# Shaping a minibinder for a Lactobacillus HAD hydrolase

Our target was a Lactobacillus HAD hydrolase of the TIGR02254 family, possibly a single domain of it: MIYKQIIFDIDDTIIDFANTEYVALNSLFKFHGWNITPEIRKNYHAYNQGLWRLHEQGKLTYEELSEICFRDFIKREYDIDVNGKQIMAEYRHYFGNTHKLIPGAKEALQYFKNQGYYLAALSNGETFMQKKRLKLANVAQYFDLIITSQEAQASKPNPAIFDYFLVAVK

We started from this 63-residue minibinder: MDVIVIQNNPKTLPLLINADVELISSEDEMVMSDGNVLISRKVEFTTPDGEKITAPALSRRKR

In silico complex, binder last:
Amino acid sequence: MIYKQIIFDIDDTIIDFANTEYVALNSLFKFHGWNITPEIRKNYHAYNQGLWRLHEQGKLTYEELSEICFRDFIKREYDIDVNGKQIMAEYRHYFGNTHKLIPGAKEALQYFKNQGYYLAALSNGETFMQKKRLKLANVAQYFDLIITSQEAQASKPNPAIFDYFLVAVK
Amino acid sequence: MDVIVIQNNPKTLPLLINADVELISSEDEMVMSDGNVLISRKVEFTTPDGEKITAPALSRRKR
């Protein structure tokens, strides 16, 4: 066999991230009685991506992001004062318990495992959350290795995360 | 070759079931801090229906 290993991204390769965000926001907003619209979803997605880019650049700590994200977003959109850390914890609960696989993803994982490939997940994200999402989606068992940017202290496309992977596979 | 890296598109991942795989090379080298060289490559899957799907890959070469 010429090819020994396959590395998968999690979001938008195995798990439908857009659906995960959609369901988690709906659940959170329904719990609080906040009306949600397609425009608010679009605004949240852009805002949250911006905060994570600042975090990846070292300009915003994870703790700061967790506090300000929903605090400032909900204030902006609804003029409501909220405890940002509390709302983020609630959102992460929904996010981590909501999973929809990309159609055919599980079947593809089964196929490659049965062909003798070493399967790895390599994700820009938090270790606990990503492992939980794969477990609840009943696909964690297919992976011989799960590596995250938190663990490697480097994010894709930085080659250091791939170097971390190559060391771990040994 | 030691390592295959496939960044899969959600539209193509299920199409790779029962596909034949062939290494097609397009190489960019990067020297890592330990002296190993990562080589950027491509693989081509040929599905049962004859569709060609390329995916990125990496291999490692020791110096």

The site combined a target strand around Gln5 and Ile6, loops bearing Tyr3, Asp12 and Thr13, and two helices. The binder's first strand lay along the target strand, its short helix met the helix carrying Ala108 and Phe112, and its later strands covered the other, from Pro159 to Leu166. All structures here were computed, so every effect on binding is a prediction and not a measurement.

(1) The first variant combined L13V, E22L, L23V and M32N. Binder Leu13 had rested against target Phe8, Thr13, Ala105 and Ala108, and Met32 against Pro159 and Asp163. Binder Glu22 had grazed target Tyr3, to which Leu23 made a backbone hydrogen bond. Predicted affinity fell, and we kept the starting design. No reliable pose emerged, though shortening Leu13 may have cost hydrophobic packing.

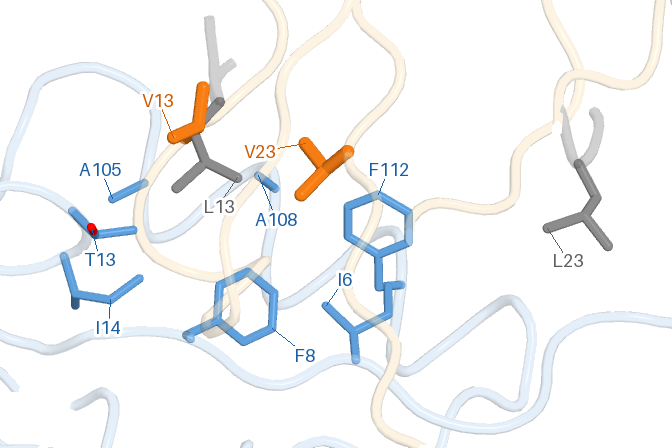
L13V and L23V overlaid on the earlier pose near target Phe8, Thr13 and Ala108, with old side chains gray, new ones orange and target residues blue. Here and below, any dashes link polar atoms that lie close in one sampled model; a bond that most other predictions lack is treated as absent in the text.

(2) Next came V3L, I4H, M32A and V43A. Binder Val3 had brushed target Gln5, Phe165 and Leu166, while Ile4 paired with the Gln5 backbone. Binder Ile4 and Val43 both touched target Tyr3, and Met32 covered Pro159 and Asp163. The modelled interaction got weaker. The binder could not be placed with confidence, so the loss of nonpolar contacts is only a possible cause.

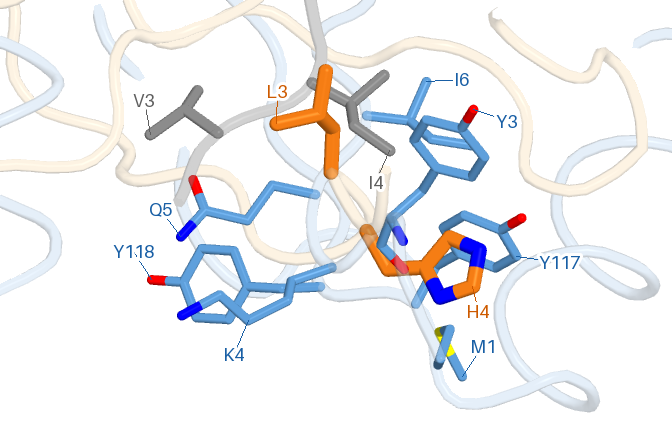
I4H and V3L overlaid on the earlier pose beside target Tyr3, Gln5 and Ile6.

(3) V3A, alone, shortened the binder valine that had only skimmed target Gln5, Phe165 and Leu166. Predicted affinity rose sharply, and this became the running best. Ala3 nestled against target Gln5, Ile7 and Phe165, and binder Arg60 gained contacts with Asp163 and Val167, although binder Val21 and Leu23 each lost an interaction with target Tyr3. The smaller side chain probably let the strand settle closer to the target.

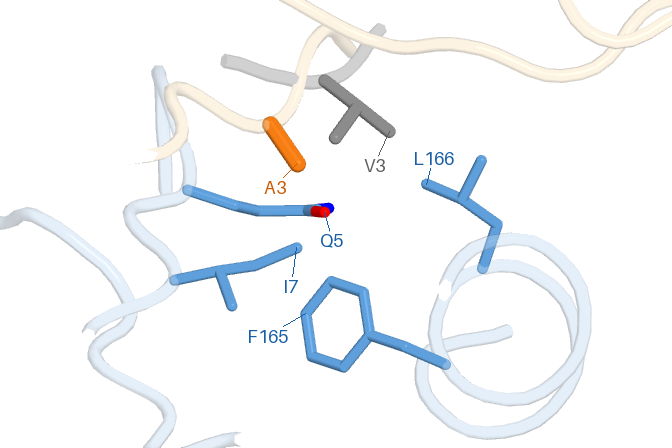
V3A among target Gln5, Ile7, Phe165 and Leu166.

(4) On that background came M1Q and A57L. Binder Met1 had lightly touched target Gln5, and Ala57, in the fifth strand, had no lasting contact. The modelled interaction got stronger, and both mutations were carried forward. Gln1 made only glancing contacts, whereas Leu57 reached target Tyr3. Leucine against an aromatic ring seems the likelier contributor, but neither mutation was tried alone.

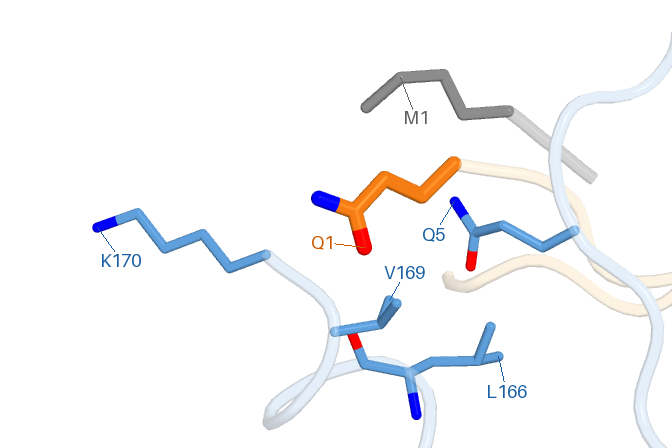
M1Q near target Gln5, Leu166, Val169 and Lys170.

(5) M32L replaced the binder's third-strand methionine, which lay over target Pro159 and Asp163. Predicted affinity hardly moved, so Met32 stayed. Leucine kept both contacts and added target Ala160, while binder Gln7 picked up target Asp9. Apparently either hydrophobic side chain could cover this end of the helix.

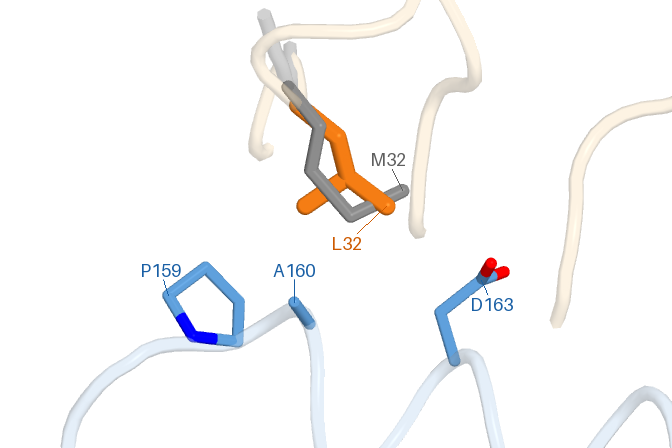
M32L beside target Pro159, Ala160 and Asp163.

(6) I4F, I17L, F45L and R60K came together. Binder Ile4 had lain against target Tyr3 and Ile6, Ile17 against Glu107, Ala108 and Tyr111, and Phe45 just within reach of Phe112. Binder Arg60 had spanned target Leu166 and Val167 and formed a salt bridge with Asp163. The set was expected to hurt badly and was dropped. With no trustworthy pose, we can only suspect that phenylalanine crowded the paired strands or that lysine substituted poorly for arginine.

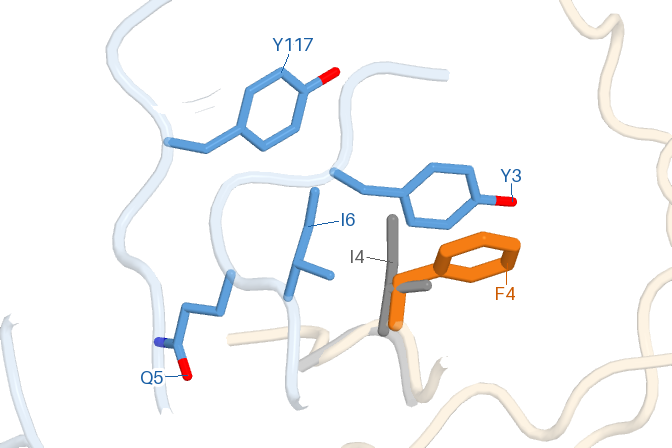
I4F near target Tyr3, Gln5, Ile6 and Tyr117.

(7) Another variant carried P14L, A19Q, V21E and L57H. Binder Pro14 had sat against target Gly104, Ala19 had grazed Tyr111, and Val21 and Leu57 had both contacted Tyr3. Predicted affinity fell steeply, and the running best stood. The pose was uncertain, but putting two polar side chains around target Tyr3 could have spoiled its nonpolar surroundings.

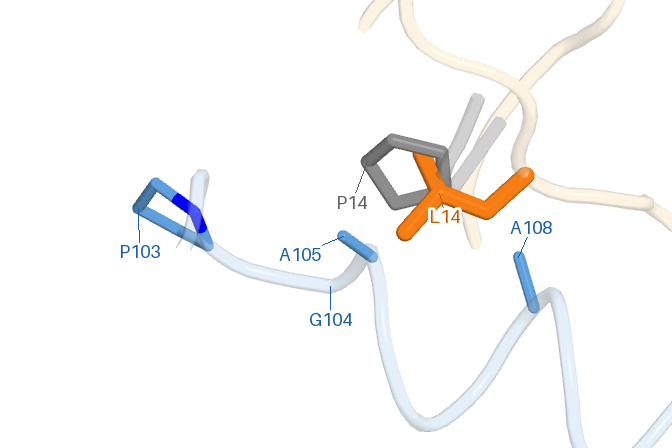
P14L beside target Pro103, Gly104, Ala105 and Ala108.

(8) Then came N9H, E22Q, M32R and L58R. Binder Asn9 had skimmed target Asp12, and Glu22 had no stable partner. Binder Met32 had covered target Pro159 and Asp163, with Leu58 on Phe162. The modelled interaction got much weaker, and nothing was kept. Arg58 still met Phe162, but Arg32 scarcely reached the methionine's partners, and contacts at the other two positions were unchanged. Charged groups may have been costly on this largely hydrophobic face, despite the nearby aspartate.

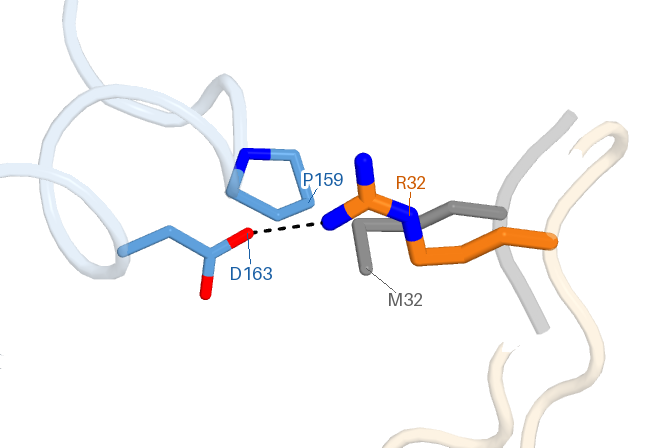
M32R near target Pro159 and Asp163, with the earlier binder overlaid on the new pose.

(9) D2E, Q7E, N9A and N18G all lay in binder loops. Asp2 had loosely touched target Tyr3, Lys4 and Gln5, as Gln7 had target Asp9, Thr13 and Lys156, and Asn9 target Asp12. The backbone of binder Asn18 had hydrogen-bonded to target Tyr111. Together they were expected to help, and all four entered the running best. Glu7 formed a salt bridge with Lys156, despite sitting near the negative Asp9. Ala9 made backbone hydrogen bonds to Asp12 and Thr13, Gly18 kept the Tyr111 bond, and Glu2 remained peripheral. The new polar bonds plausibly secured the loop after the first strand, though no single mutation can be credited.

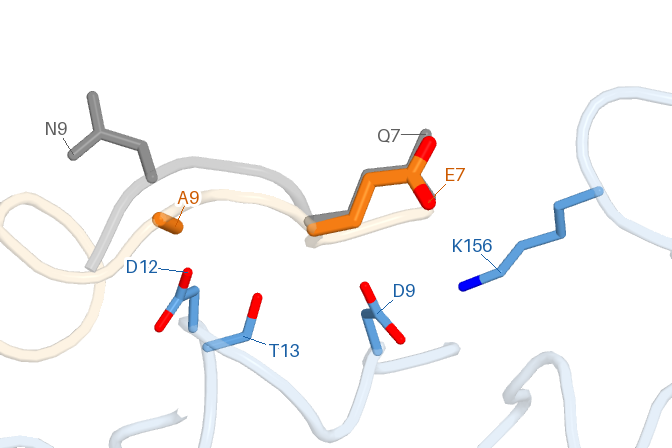
Q7E and N9A among target Asp9, Asp12, Thr13 and Lys156.

(10) P14L, N36Y, L38I and R60L followed. Binder Pro14 had met target Gly104, Asn36 had brushed Asp163, and Leu38 had pressed on Pro159, Phe162 and Asp163. Binder Arg60 had held its salt bridge to that aspartate. There was a large fall in predicted affinity, and the variant was discarded without a dependable pose. Leucine cannot form the salt bridge, which offers one explanation, but P14L had also appeared in an earlier steep decline.

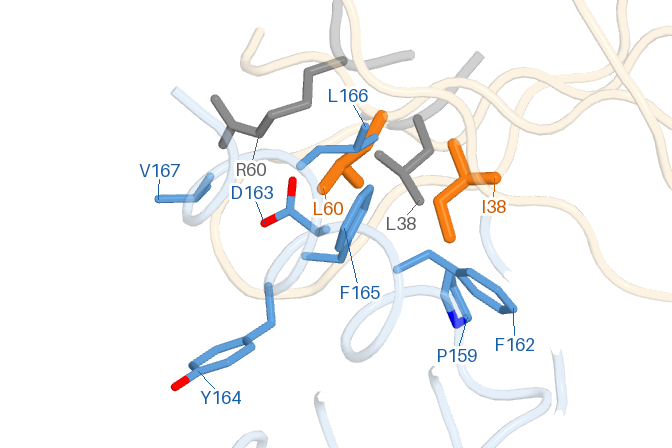
R60L and L38I overlaid on the earlier pose near target Pro159, Phe162, Asp163 and Leu166.

(11) P10S and T12E altered binder Pro10, which had leaned on target Asp12 and Ile102, and Thr12, a helix residue without a steady partner. The modelled interaction was essentially unchanged, and neither was retained. Ser10 still touched Ile102 and made a backbone hydrogen bond with Asp12, while Glu12 found no partner. Binder Val5 lost contact with target Ile7, perhaps offsetting the new bond.

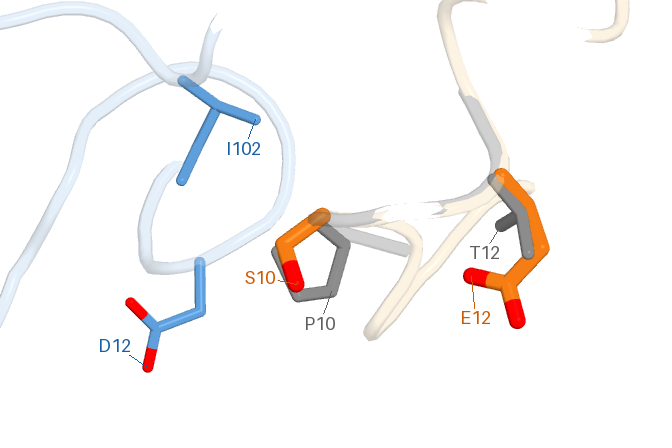
P10S and T12E with target Asp12 and Ile102.

(12) L58I moved the branch point of the binder's fifth-strand leucine, which rested on target Phe162. Predicted affinity held level, so Leu58 remained. Isoleucine kept Phe162 and added target Leu166, while binder Leu38 lost target Asp163. The position seemed to accept either aliphatic shape.

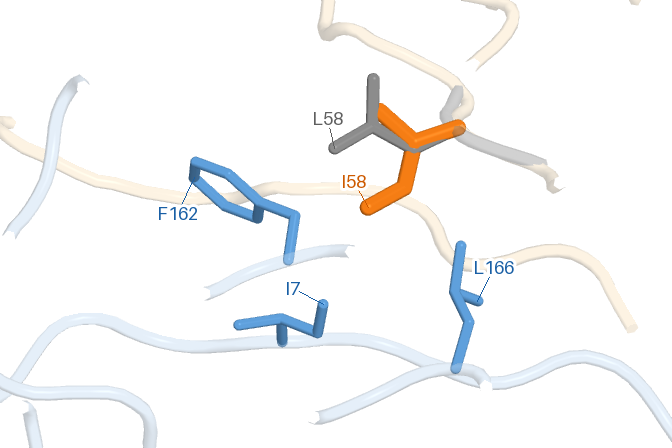
L58I beside target Ile7, Phe162 and Leu166.

(13) Q1K changed the binder's first residue, which by then hydrogen-bonded to target Gln5 and touched Val169. It was expected neither to help nor to hurt, and Gln1 stayed. Lysine only grazed target Gln5 and Leu166, suggesting that the contacts at this chain end contributed little.

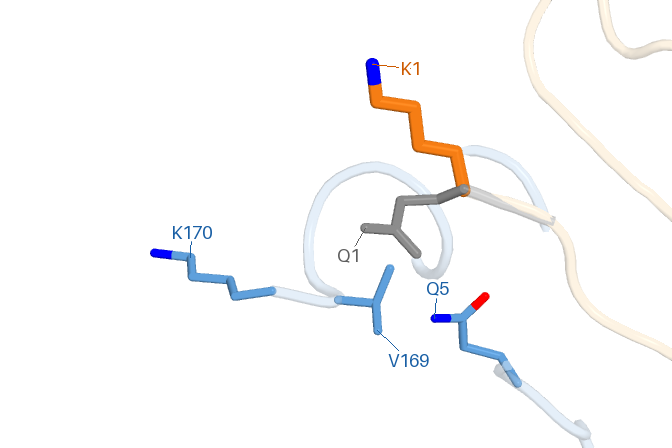
Q1K near target Gln5, Val169 and Lys170.

(14) V21Y and L57W put aromatic rings at two binder strand positions that had contacted target Tyr3. The modelled interaction became far weaker, and both were rejected. Each ring still touched Tyr3, and Tyr21 added hydrogen bonds to its backbone and to target Tyr117. Elsewhere, however, binder Ala3, Leu38 and Phe45 lost target Phe165, Asp163 and Phe112, respectively. The extra bulk may have shifted the binder away from both helices.

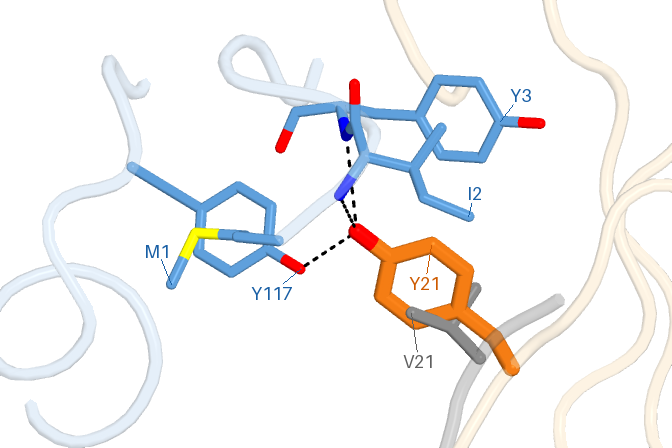
V21Y beside target Tyr3 and Tyr117.

(15) N36W enlarged a residue in the binder's fourth strand that had just reached target Asp163. Predicted affinity stayed about the same, as did the running best. Tryptophan found no lasting contact, probably because it lay at the rim. Binder Leu38 and Arg60 lost packing against Asp163, and Val5 against target Ile7, and the contacts do not explain why this cost so little.

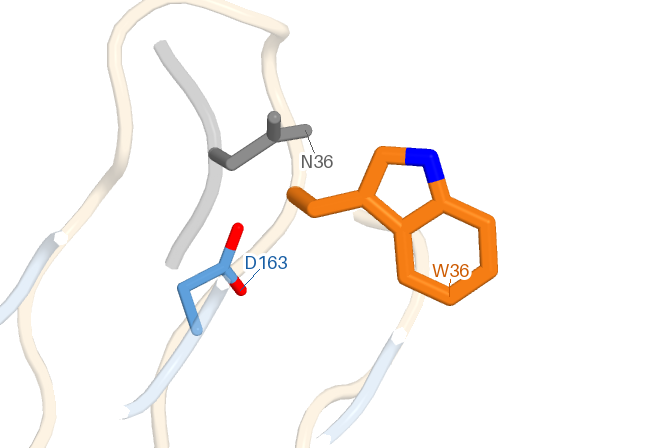
N36W near target Asp163.

(16) E2R reversed the charge of a binder loop residue that had brushed target Tyr3 and Gln5. The modelled interaction was about as strong as before, and Glu2 was kept. Arg2 hydrogen-bonded to Gln5 through its backbone, while binder Val5 lost target Ile7. Side-chain charge apparently mattered little here.

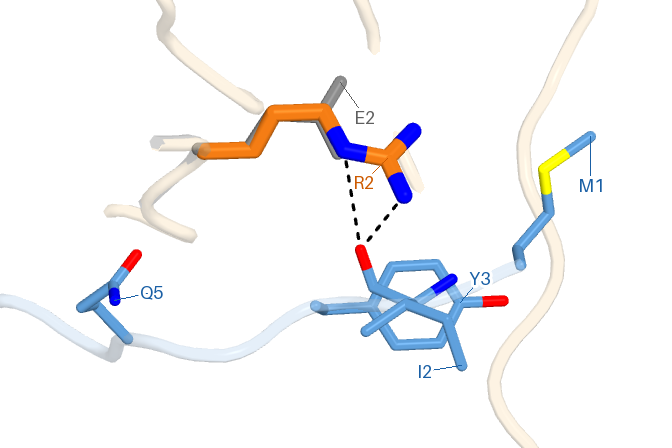
E2R beside target Tyr3 and Gln5.

The best design overall was variant 9, carrying M1Q, D2E, V3A, Q7E, N9A, N18G and A57L. Its interface was modelled with confidence, and its predicted affinity was far above that of the start.

Its sequence was: QEAIVIENAPKTLPLLIGADVELISSEDEMVMSDGNVLISRKVEFTTPDGEKITAPLLSRRKR

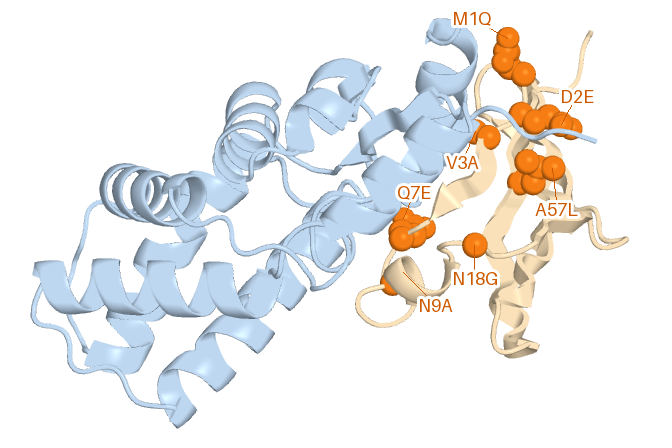
The final complex, with the target pale blue, the binder pale orange and side chains that differ from the start as orange spheres.

So what did this target want? The predictions favored close strand pairing, with binder Ile4 and Ile6 bonded to the target backbone from Gln5 to Asp9, and a small side chain at binder position 3. Alanine there was the only gain traced to a single mutation. In the adjoining loop, they favored a set that included Glu7 facing target Lys156 and Ala9 bonded to target Asp12 and Thr13.

Around that core, the best model placed binder Leu13, Leu16 and Ile17 on the target's Ala108 helix, and Met32, Leu38 and Leu58 on its Phe162 helix, with Arg60 bridging to target Asp163. Medium aliphatic side chains at binder positions 21 and 57 suited target Tyr3, while positions 1, 2, 10, 12 and 36 tolerated the changes tried. The predictions argued against large rings or polar groups around Tyr3, arginines at binder positions 32 and 58, and replacing Ile4, Pro14 or Arg60, although each of those cautions came from mutations made in combination.